# Shaping a minibinder for a DUF1018 domain-containing protein

The target is a DUF1018 domain-containing protein from Weeksellaceae.

Target sequence: MKTKPQLIQQLMTIVSEKYSDRNARLADFGKILGYKVISTTNLTDIELTELIHCYTTGELPNPTIYAYFENENPQHRKVLSLAKQLGWRDVEKPTFASLHILGCWIKSYRCPVAGKTLKKMEPQEVSKVIFALEQMVIKKFKR

Starting minibinder, the first reference: SERERRAREKARRALRLYRRFRRNVASLSRFERQQGLNAFAQLMFMVPSERAQAAALRRYQEMKRGVRRLERREAQ

Co-folded model of the target and the binder:
């Protein structure tokens, strides 16, 4: 596993010739990550890895992977069920949850567990996610 | 909070991307289209109102359908 300084060095090596100044570089990091980036040192290891992947492969960060789940895990199945109740359904197969929408929510500030994909969460962290989603379902149907 | 402030900044960026997307989606690269979809999907979770989230969800779905139709035509 690379350390954060190693990830920063790797990223800077990849992008050093692409940008004339720091502001242009950080602006593009922000476009890729979906928020304003003020400093490279404030990025998480996951965000640094996502940027490195984007510049080396041409693929955007894939929010869908945050929603990948283990079918045998009843907590994960509960998360997917709640997402469907919220209307986060696949456009092509509406009986399935949209992993893209759910993944975007897991990445957002609304998710009580920061910086982890669903598959990497401990059971108590998944419980926090379930509680948050349950509160959203309750609020949706209170009307 | 700091996460909420970052979320509002994402909202401004996503709105600009949405306006470009709506007006000029065919002229955007596949990368720019995906950036717009990702950013807008994250935007819909930045508002506290369930009504605003439902509206954003509908608009996200319209955007995603539109990109799919366009990219299918481009692949033919």
């Amino acid at each position: 596993m690379k350390t954060k300084p190693q990830l920063i060095q790797q990223l800077m090596t990849i992008v050093s010739e692409k940008y004339s100044d720091r502001n242009a570089r950080l602006a593009d990091f922000g476009k890729i990550l979906g928020y304003k980036v003020i400093s490279t040192t404030n990025l998480t290891d996951i965000e640094l890895t996502e940027l490195i992947h984007c510049y080396t492969t041409g693929e955007l960060p894939n929010p869908t992977i945050y929603a990948y789940f283990e079918n045998e895990n009843p907590q994960h199945r509960k998360v997917l069920s709640l997402a469907k109740q919220l209307g986060w359904r696949d456009v092509e197969k509406p009986t399935f949850a949209s992993l893209h929408i759910l993944g975007c929510w897991i990445k957002s500030y609304r998710c009580p567990v920061a910086g982890k994909t669903l598959k990497k969460m401990e059971p108590q962290e998944v419980s926090k996610v379930i509680f948050a989603l349950e509160q959203m379902v309750i609020k949706k149907f209170k009307r | 909070s700091e996460r909420e402030r970052r979320a509002r900044e994402k909202a401004r960026r996503a709105l600009r991307l949405y306006r470009r997307f709506r007006r000029n989606v065919a002229s955007l690269s596949r990368f720019e289209r995906q950036q717009g979809l990702n950013a807008f999907a994250q935007l819909m979770f930045m508002v506290p109102s369930e009504r605003a989230q439902a509206a954003a969800l509908r608009r996200y779905q319209e955007m995603k359908r539109g990109v799919r139709r366009l990219e299918r035509r481009e692949a033919q």

Every structure and every effect on binding described here comes from computation, not measurement.

## 1. What does Phe45Leu + Leu57Gln + Arg65Gln do?

Result: A predicted loss. In the reference, the binder's Phe45 nestles among target Trp88, Ile101, Cys104 and Trp105, while Leu57 meets target Gly87 and Ile101, and Arg65 meets target Val91. The variant cannot be placed reliably. Less hydrophobic bulk may be the problem, but the swaps cannot be separated.

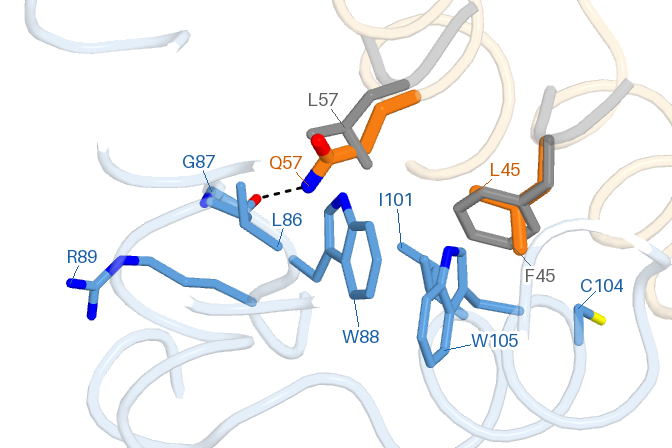
Phe45Leu and Leu57Gln near target Trp88, Ile101 and Trp105, with old side chains gray, new ones orange and target residues blue. Only one of the repeated predictions is pictured each time, with dashes for its possible hydrogen bonds; the discussion ignores those that don't recur across predictions.

## 2. How does Ala41Lys + Tyr60Phe fare?

Result: It is predicted to be damaging, and its binding geometry is uncertain. Binder Ala41 normally lies against target Cys104, where a long, charged lysine may not fit. Phenylalanine also lacks the hydroxyl that binder Tyr60 can offer for its hydrogen bond to target His100.

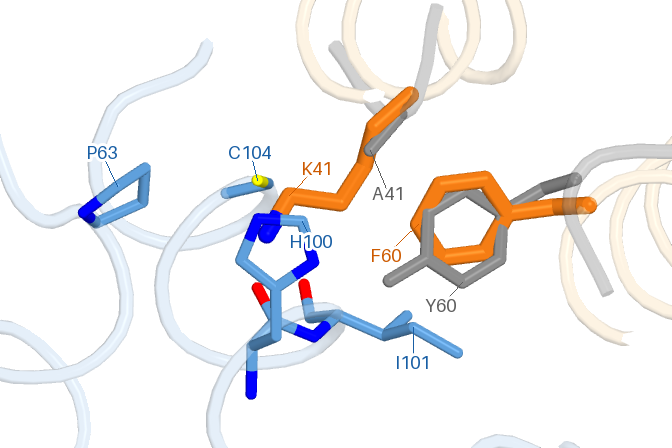
Ala41Lys and Tyr60Phe, overlaid on the reference pose, near target His100 and Cys104.

## 3. What happens with Gln53Leu + Leu57Met + Tyr60Leu?

Result: The combination is predicted to be tolerated, and the reference stays. Binder position 53 remains peripheral, Met57 touches target Trp88 and Ile101, and Leu60 keeps Ile101 but gives up His100. As the binder moves, its Lys64 takes over hydrogen bonding to target His100, perhaps compensating, while helix 1 sheds some packing.

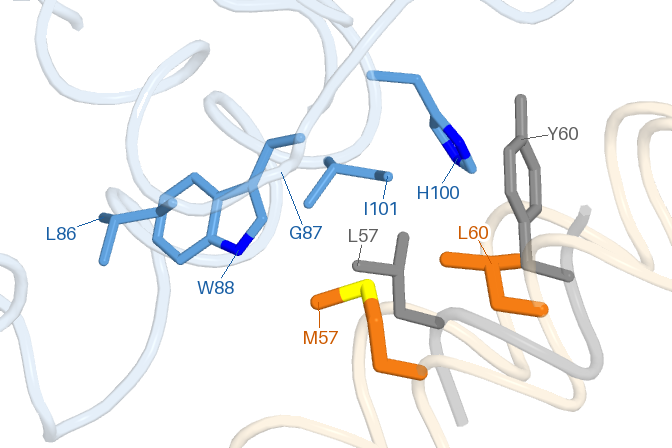
Leu57Met and Tyr60Leu near target Trp88, His100 and Ile101.

## 4. What is the effect of Gln34Ile?

Result: This single swap brings a predicted loss. Binder Gln34, on helix 2, rests on target Leu60, and with isoleucine no dependable pose emerges. A hydrophobic neighbor does not guarantee that a more hydrophobic residue will suit. Isoleucine's branch near the backbone may fit poorly here.

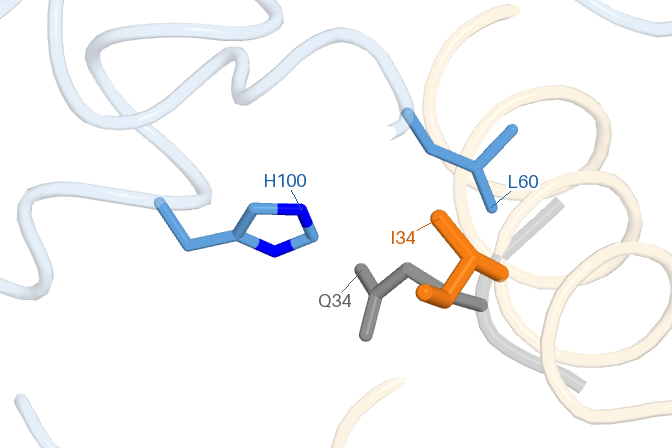
Gln34Ile near target Leu60 and His100.

## 5. Does Glu9Gln + Lys10Glu change anything?

Result: The prediction is essentially unchanged, so the reference stays. Binder Glu9 only grazed target Lys36, while Lys10 lay on target Gly34 and Tyr35. Neither replacement holds a lasting contact, and binder Arg6 also leaves Tyr35. This part of helix 1 apparently contributes little as it stands.

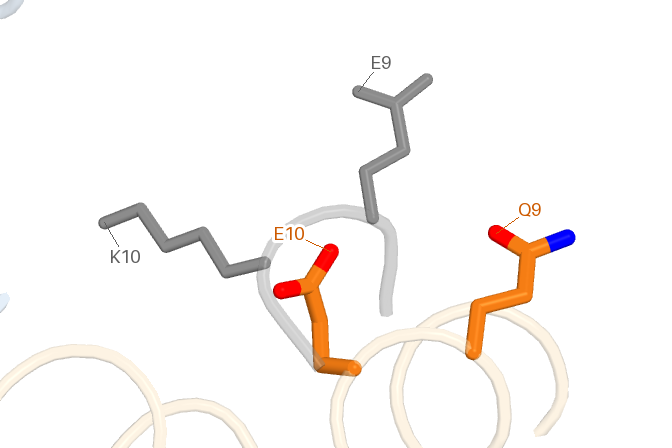
Glu9Gln and Lys10Glu, with the old binder overlaid on the new pose.

## 6. What comes of Lys10Met + Arg13Gln?

Result: A predicted gain, and this variant becomes the reference. Binder Arg13 only skimmed the target, whereas Gln13 packs against target Lys36 and hydrogen-bonds to its backbone. Met10 brushes target Tyr35 and gives up Lys10's packing. Binder Gln42 and Leu43 settle onto Tyr35 as Arg6 leaves it. Shedding positive charge beside a lysine-bearing loop may help, though neither swap is isolated.

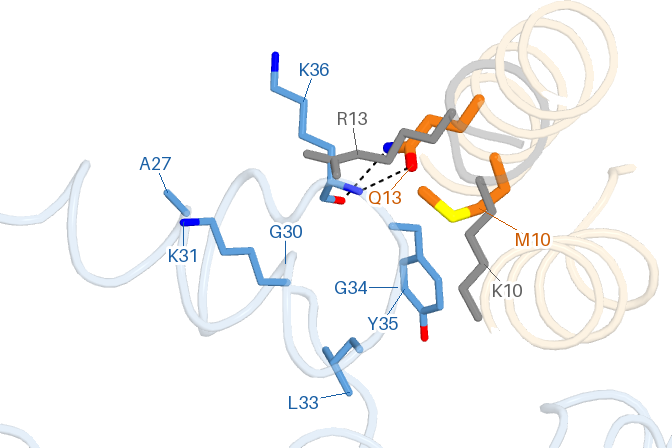
Lys10Met and Arg13Gln near target Gly34, Tyr35 and Lys36.

## 7. Where does Leu37Asn + Ala41Val + Pro48Gln lead?

Result: To a large predicted loss, with no trustworthy placement on the target. Binder Leu37 and Pro48 had only glancing contact with target His100 and Arg110, respectively. Valine may crowd target Cys104, as suspected for lysine at position 41. Asparagine and valine are also weaker helix formers than the residues they replace, so helix 2 itself could suffer.

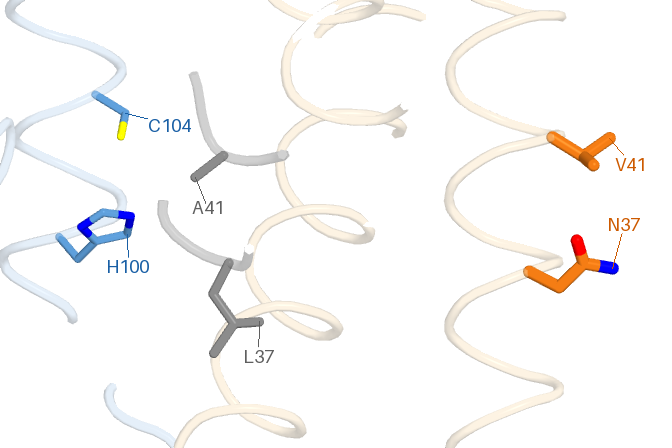
Leu37Asn and Ala41Val, overlaid on the reference pose, near target His100 and Cys104.

## 8. What does Lys64Ala do?

Result: It is predicted to be advantageous and joins the reference. Alanine touches target Val91 just as lysine did, and binder Gln61 now packs there too, while Gln42 slips off target Tyr35. A small, helix-friendly side chain plausibly lets helix 3 sit more comfortably against the valine.

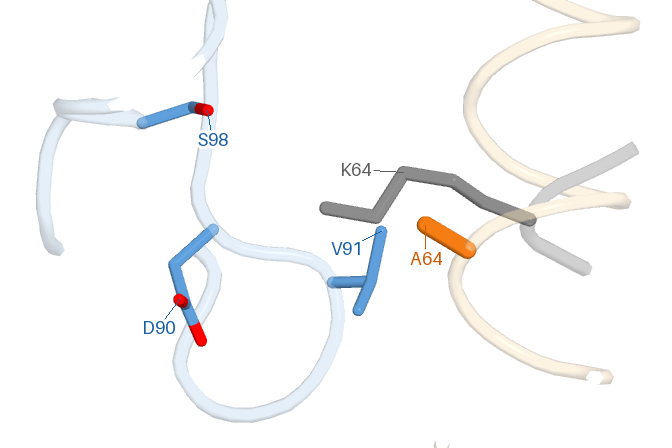
Lys64Ala near target Asp90, Val91 and Ser98.

## 9. How does Phe45Trp compare?

Result: The swap is predicted to be tolerated, but is not carried forward. Tryptophan keeps phenylalanine's packing on target Trp88, Ile101, Cys104 and Trp105 and adds a hydrogen bond to the Ile101 backbone. Elsewhere, changes may cancel: binder Glu50 gains a salt bridge to target Arg143 and Leu57 reaches target Ile101, while Arg72 loses its bridge to target Glu92 and Gln61 leaves target Val91.

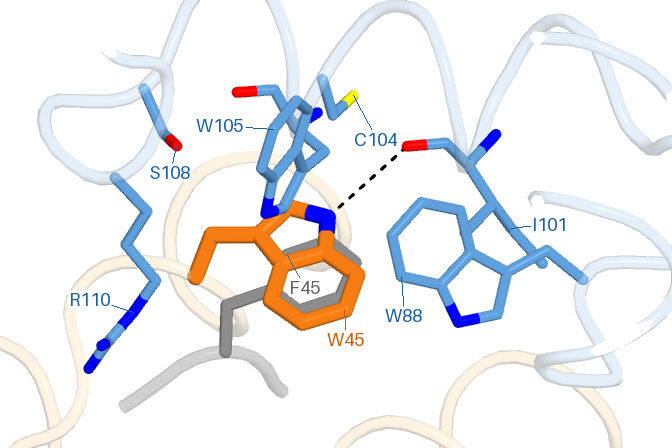
Phe45Trp near target Trp88, Ile101, Cys104 and Trp105.

## 10. And what about Phe45Tyr?

Result: Tyrosine is predicted to be severely damaging. It retains target Trp88, Ile101 and Trp105, and the binder backbone still bonds to target Arg110, but packing on Cys104 disappears. Size alone is an unlikely cause, since tryptophan fits. More probably, the hydroxyl lands in a hydrophobic pocket without a partner, whereas tryptophan's ring NH can find one.

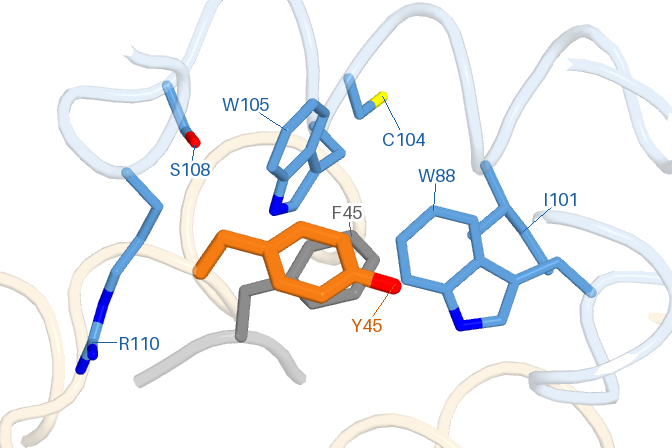
Phe45Tyr near target Trp88, Ile101, Cys104 and Trp105.

## 11. Does Gln42Ser make a difference?

Result: The swap is predicted to be neutral, and the reference keeps glutamine. Binder Gln42 only grazes target Leu33, Tyr35 and Lys107 at this stage, and serine makes no persistent contact. There seems to be little to lose.

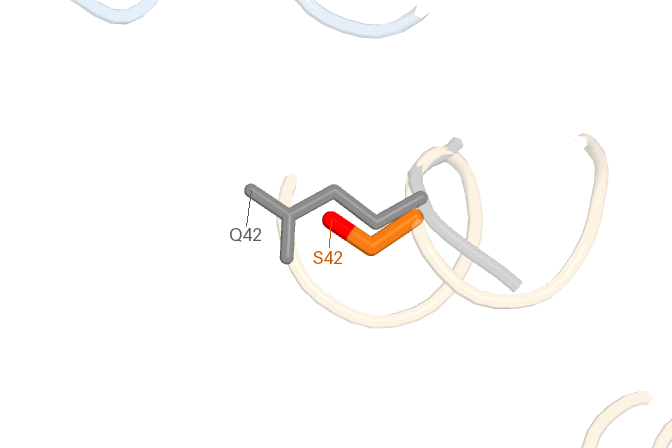
Gln42Ser, with the old binder overlaid on the new pose.

## 12. What follows from Gln42Ala + Gln61Glu?

Result: A predicted loss. Binder Gln61 hydrogen-bonds to the backbone of target Gly87 and packs on Val91, but glutamate hardly reaches either, and the binder shifts. Ala42 has no stable contact, like the tolerated serine. Suspicion therefore falls on Glu61, whose carboxylate cannot donate a hydrogen bond to a backbone carbonyl.

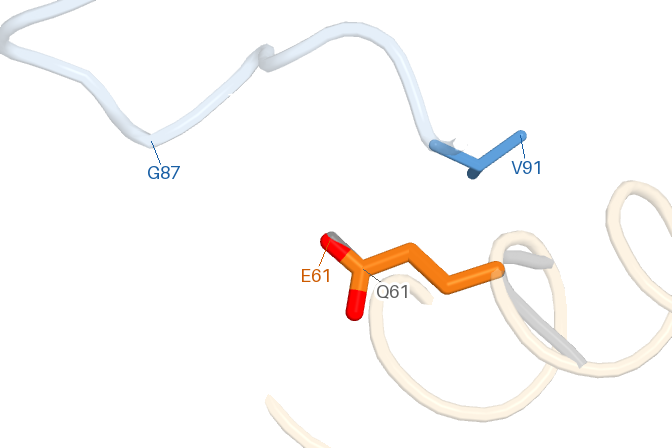
Gln61Glu near target Gly87 and Val91, with the old binder overlaid on the new pose.

## 13. How does Phe31Glu + Met44Ile + Tyr60Phe turn out?

Result: The set is predicted to be damaging. Binder Glu31 abandons Phe31's packing on target Leu60, and Ile44 loses Met44's light touch on target Ile101. Phe60 still lies on target His100 and Ile101, but without the hydrogen bond. The binder repositions, drawing Ala41 from target Cys104 to His100, and Gln61 and Ala64 off target Val91. No single swap can be blamed.

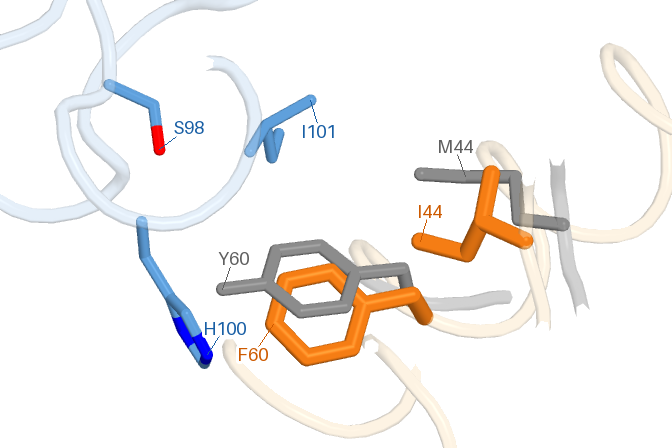
Met44Ile and Tyr60Phe near target Ser98, His100 and Ile101.

## 14. What happens with Phe45Val + Leu57Ser?

Result: The pair gives a predicted loss. Binder Val45 reaches target Cys104 and Trp105 but not Trp88 or Ile101, and the backbone bond to target Arg110 goes. Ser57 trades packing on Trp88 for a hydrogen bond to the backbone of target Gly87. The shifted pose adds some contacts on helix 2, which apparently cannot make up for an underfilled pocket.

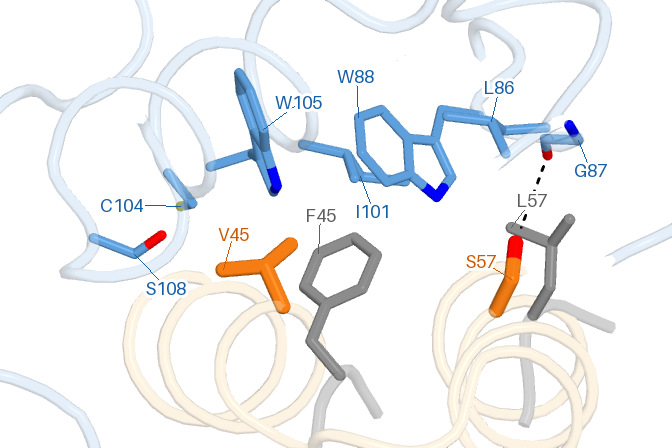
Phe45Val and Leu57Ser near target Gly87, Trp88, Ile101 and Trp105.

## 15. What is the effect of Glu9Asp + Arg12Glu + Met63Phe?

Result: A large predicted gain, making this the new reference. Binder Glu9 had no firm contact, but the shorter Asp9 packs on target Tyr35 and hydrogen-bonds to the Lys36 backbone. The pose adjusts so that binder Arg5 also bonds to that backbone, Arg6 meets Tyr35 and Met10 meets target Gly34, although Leu57 leaves target Trp88.

Closer engagement of helix 1 is a plausible explanation. Positions 12 and 63 make no sustained target contact before or after, but could act through charge or the binder's fold, so the credit belongs to the set.

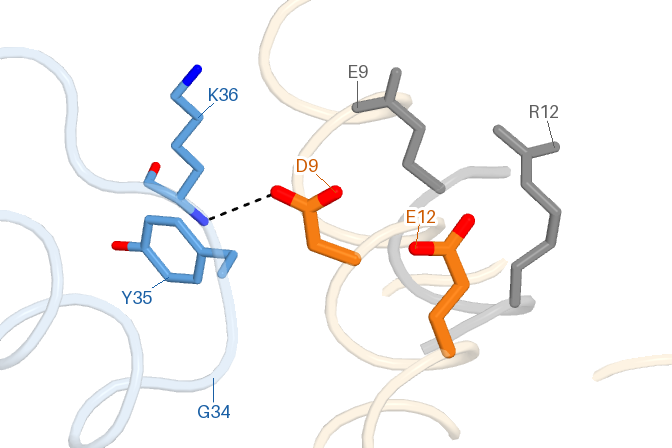
Glu9Asp and Arg12Glu near target Gly34, Tyr35 and Lys36, with the old binder overlaid on the new pose.

## 16. How does Gln35Ser + Ala64Ser fare?

Result: It is predicted to be strongly damaging. Binder Ser35 keeps glutamine's hydrogen bond to the backbone of target Lys31 but loses its packing on target Leu60. Ser64 still touches target Val91, and binder Arg68 even gains a salt bridge to target Asp90. These modest changes do not fully explain the drop; serine's weak helix preference may contribute.

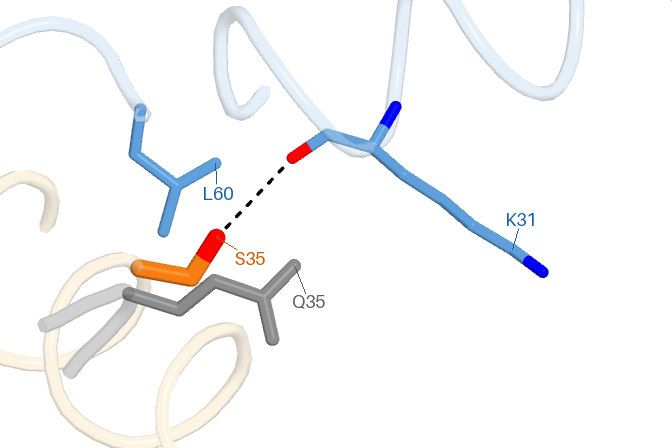
Gln35Ser near target Lys31 and Leu60.

## 17. What does Arg3Tyr do?

Result: Tyrosine brings a predicted loss. Both side chains lie against target Tyr109, but binder Arg6 loses its hydrogen bond to target Tyr35. Arginine's flexibility and positive charge may suit the aromatic ring better and help seat helix 1.

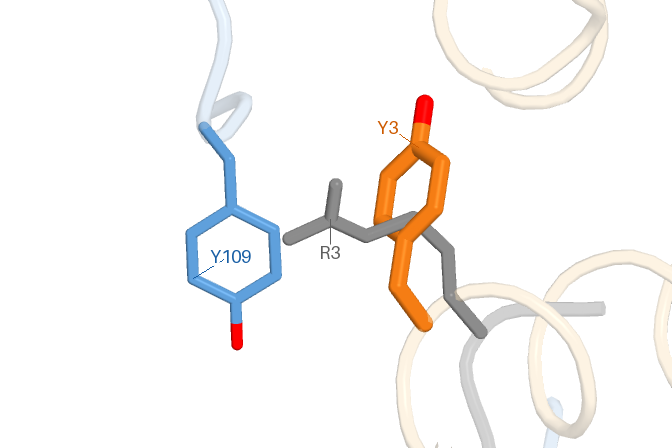
Arg3Tyr beside target Tyr109.

## 18. What comes of Asp9Glu + Gln13Arg + Gln35Tyr?

Result: The predicted loss is large. Binder Glu9 keeps the backbone bond to target Lys36, but packs on that residue instead of target Tyr35. Arg13 bonds to the backbone of target Gly30 instead of Lys31. The binder's new Tyr35 touches target Gly34, giving up Lys31 and Leu60. Binder Arg5 and Val47 also lose their hydrogen bonds to target Lys36 and Arg110, suggesting that the disruption spreads.

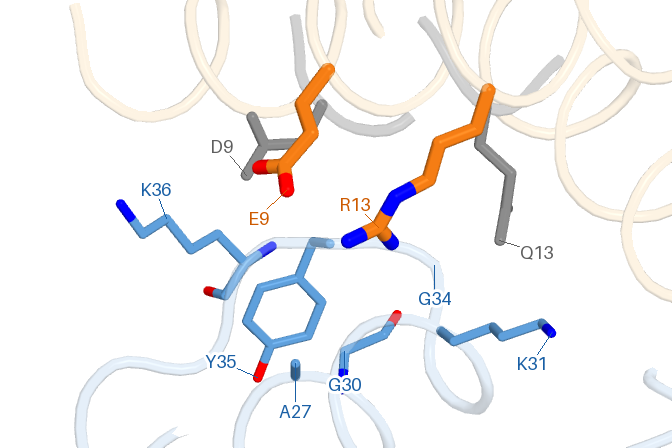
Asp9Glu and Gln13Arg near target Gly30, Lys31, Tyr35 and Lys36.

## What this target wants from a binder

The best design is variant 15, which carries Glu9Asp + Lys10Met + Arg12Glu + Arg13Gln + Met63Phe + Lys64Ala. It is predicted to be far better than the start, with a confidently modelled interface.

Final sequence: SERERRARDMAEQALRLYRRFRRNVASLSRFERQQGLNAFAQLMFMVPSERAQAAALRRYQEFARGVRRLERREAQ

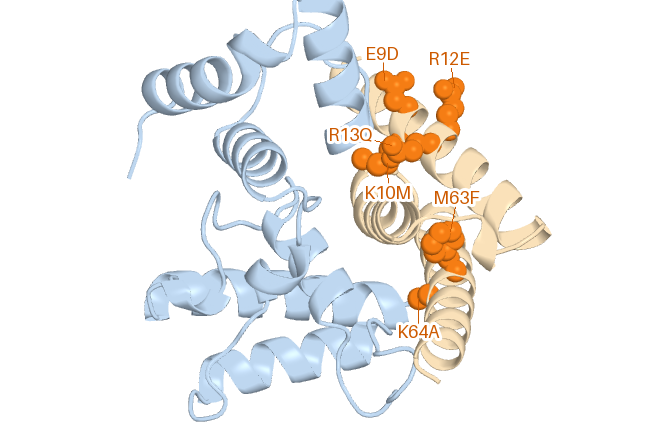
The final complex, with the target pale blue, the binder pale orange and side chains that differ from the start as orange spheres.

The predictions favor phenylalanine or tryptophan at binder position 45, filling the pocket of target Trp88, Ile101, Cys104 and Trp105. Nearby, they favor a small Ala41 against Cys104 and Tyr60 against target His100 and Ile101, although Leu60 is tolerated in one combination. Binder Phe31, Gln34 and Gln35 cover target Leu60, and Asn38 hydrogen-bonds to His100.

On helix 1, the favored arrangement is Arg3 on target Tyr109, with Arg5, Asp9, Met10 and Gln13 hydrogen-bonding to the target backbone from Lys31 to Lys36. On helix 3, it is a neutral Gln61 and a small Ala64 against target Val91, with Arg68 and Arg72 pairing with target Glu92.

The clearest things to avoid in the binder are tyrosine at 3 or 45 and isoleucine at 34, each predicted to be damaging alone. With less certainty, because they come in combinations, the predictions also disfavor smaller side chains at 45, larger ones at 41, polar ones at 57, glutamate at 61 and replacing Gln35.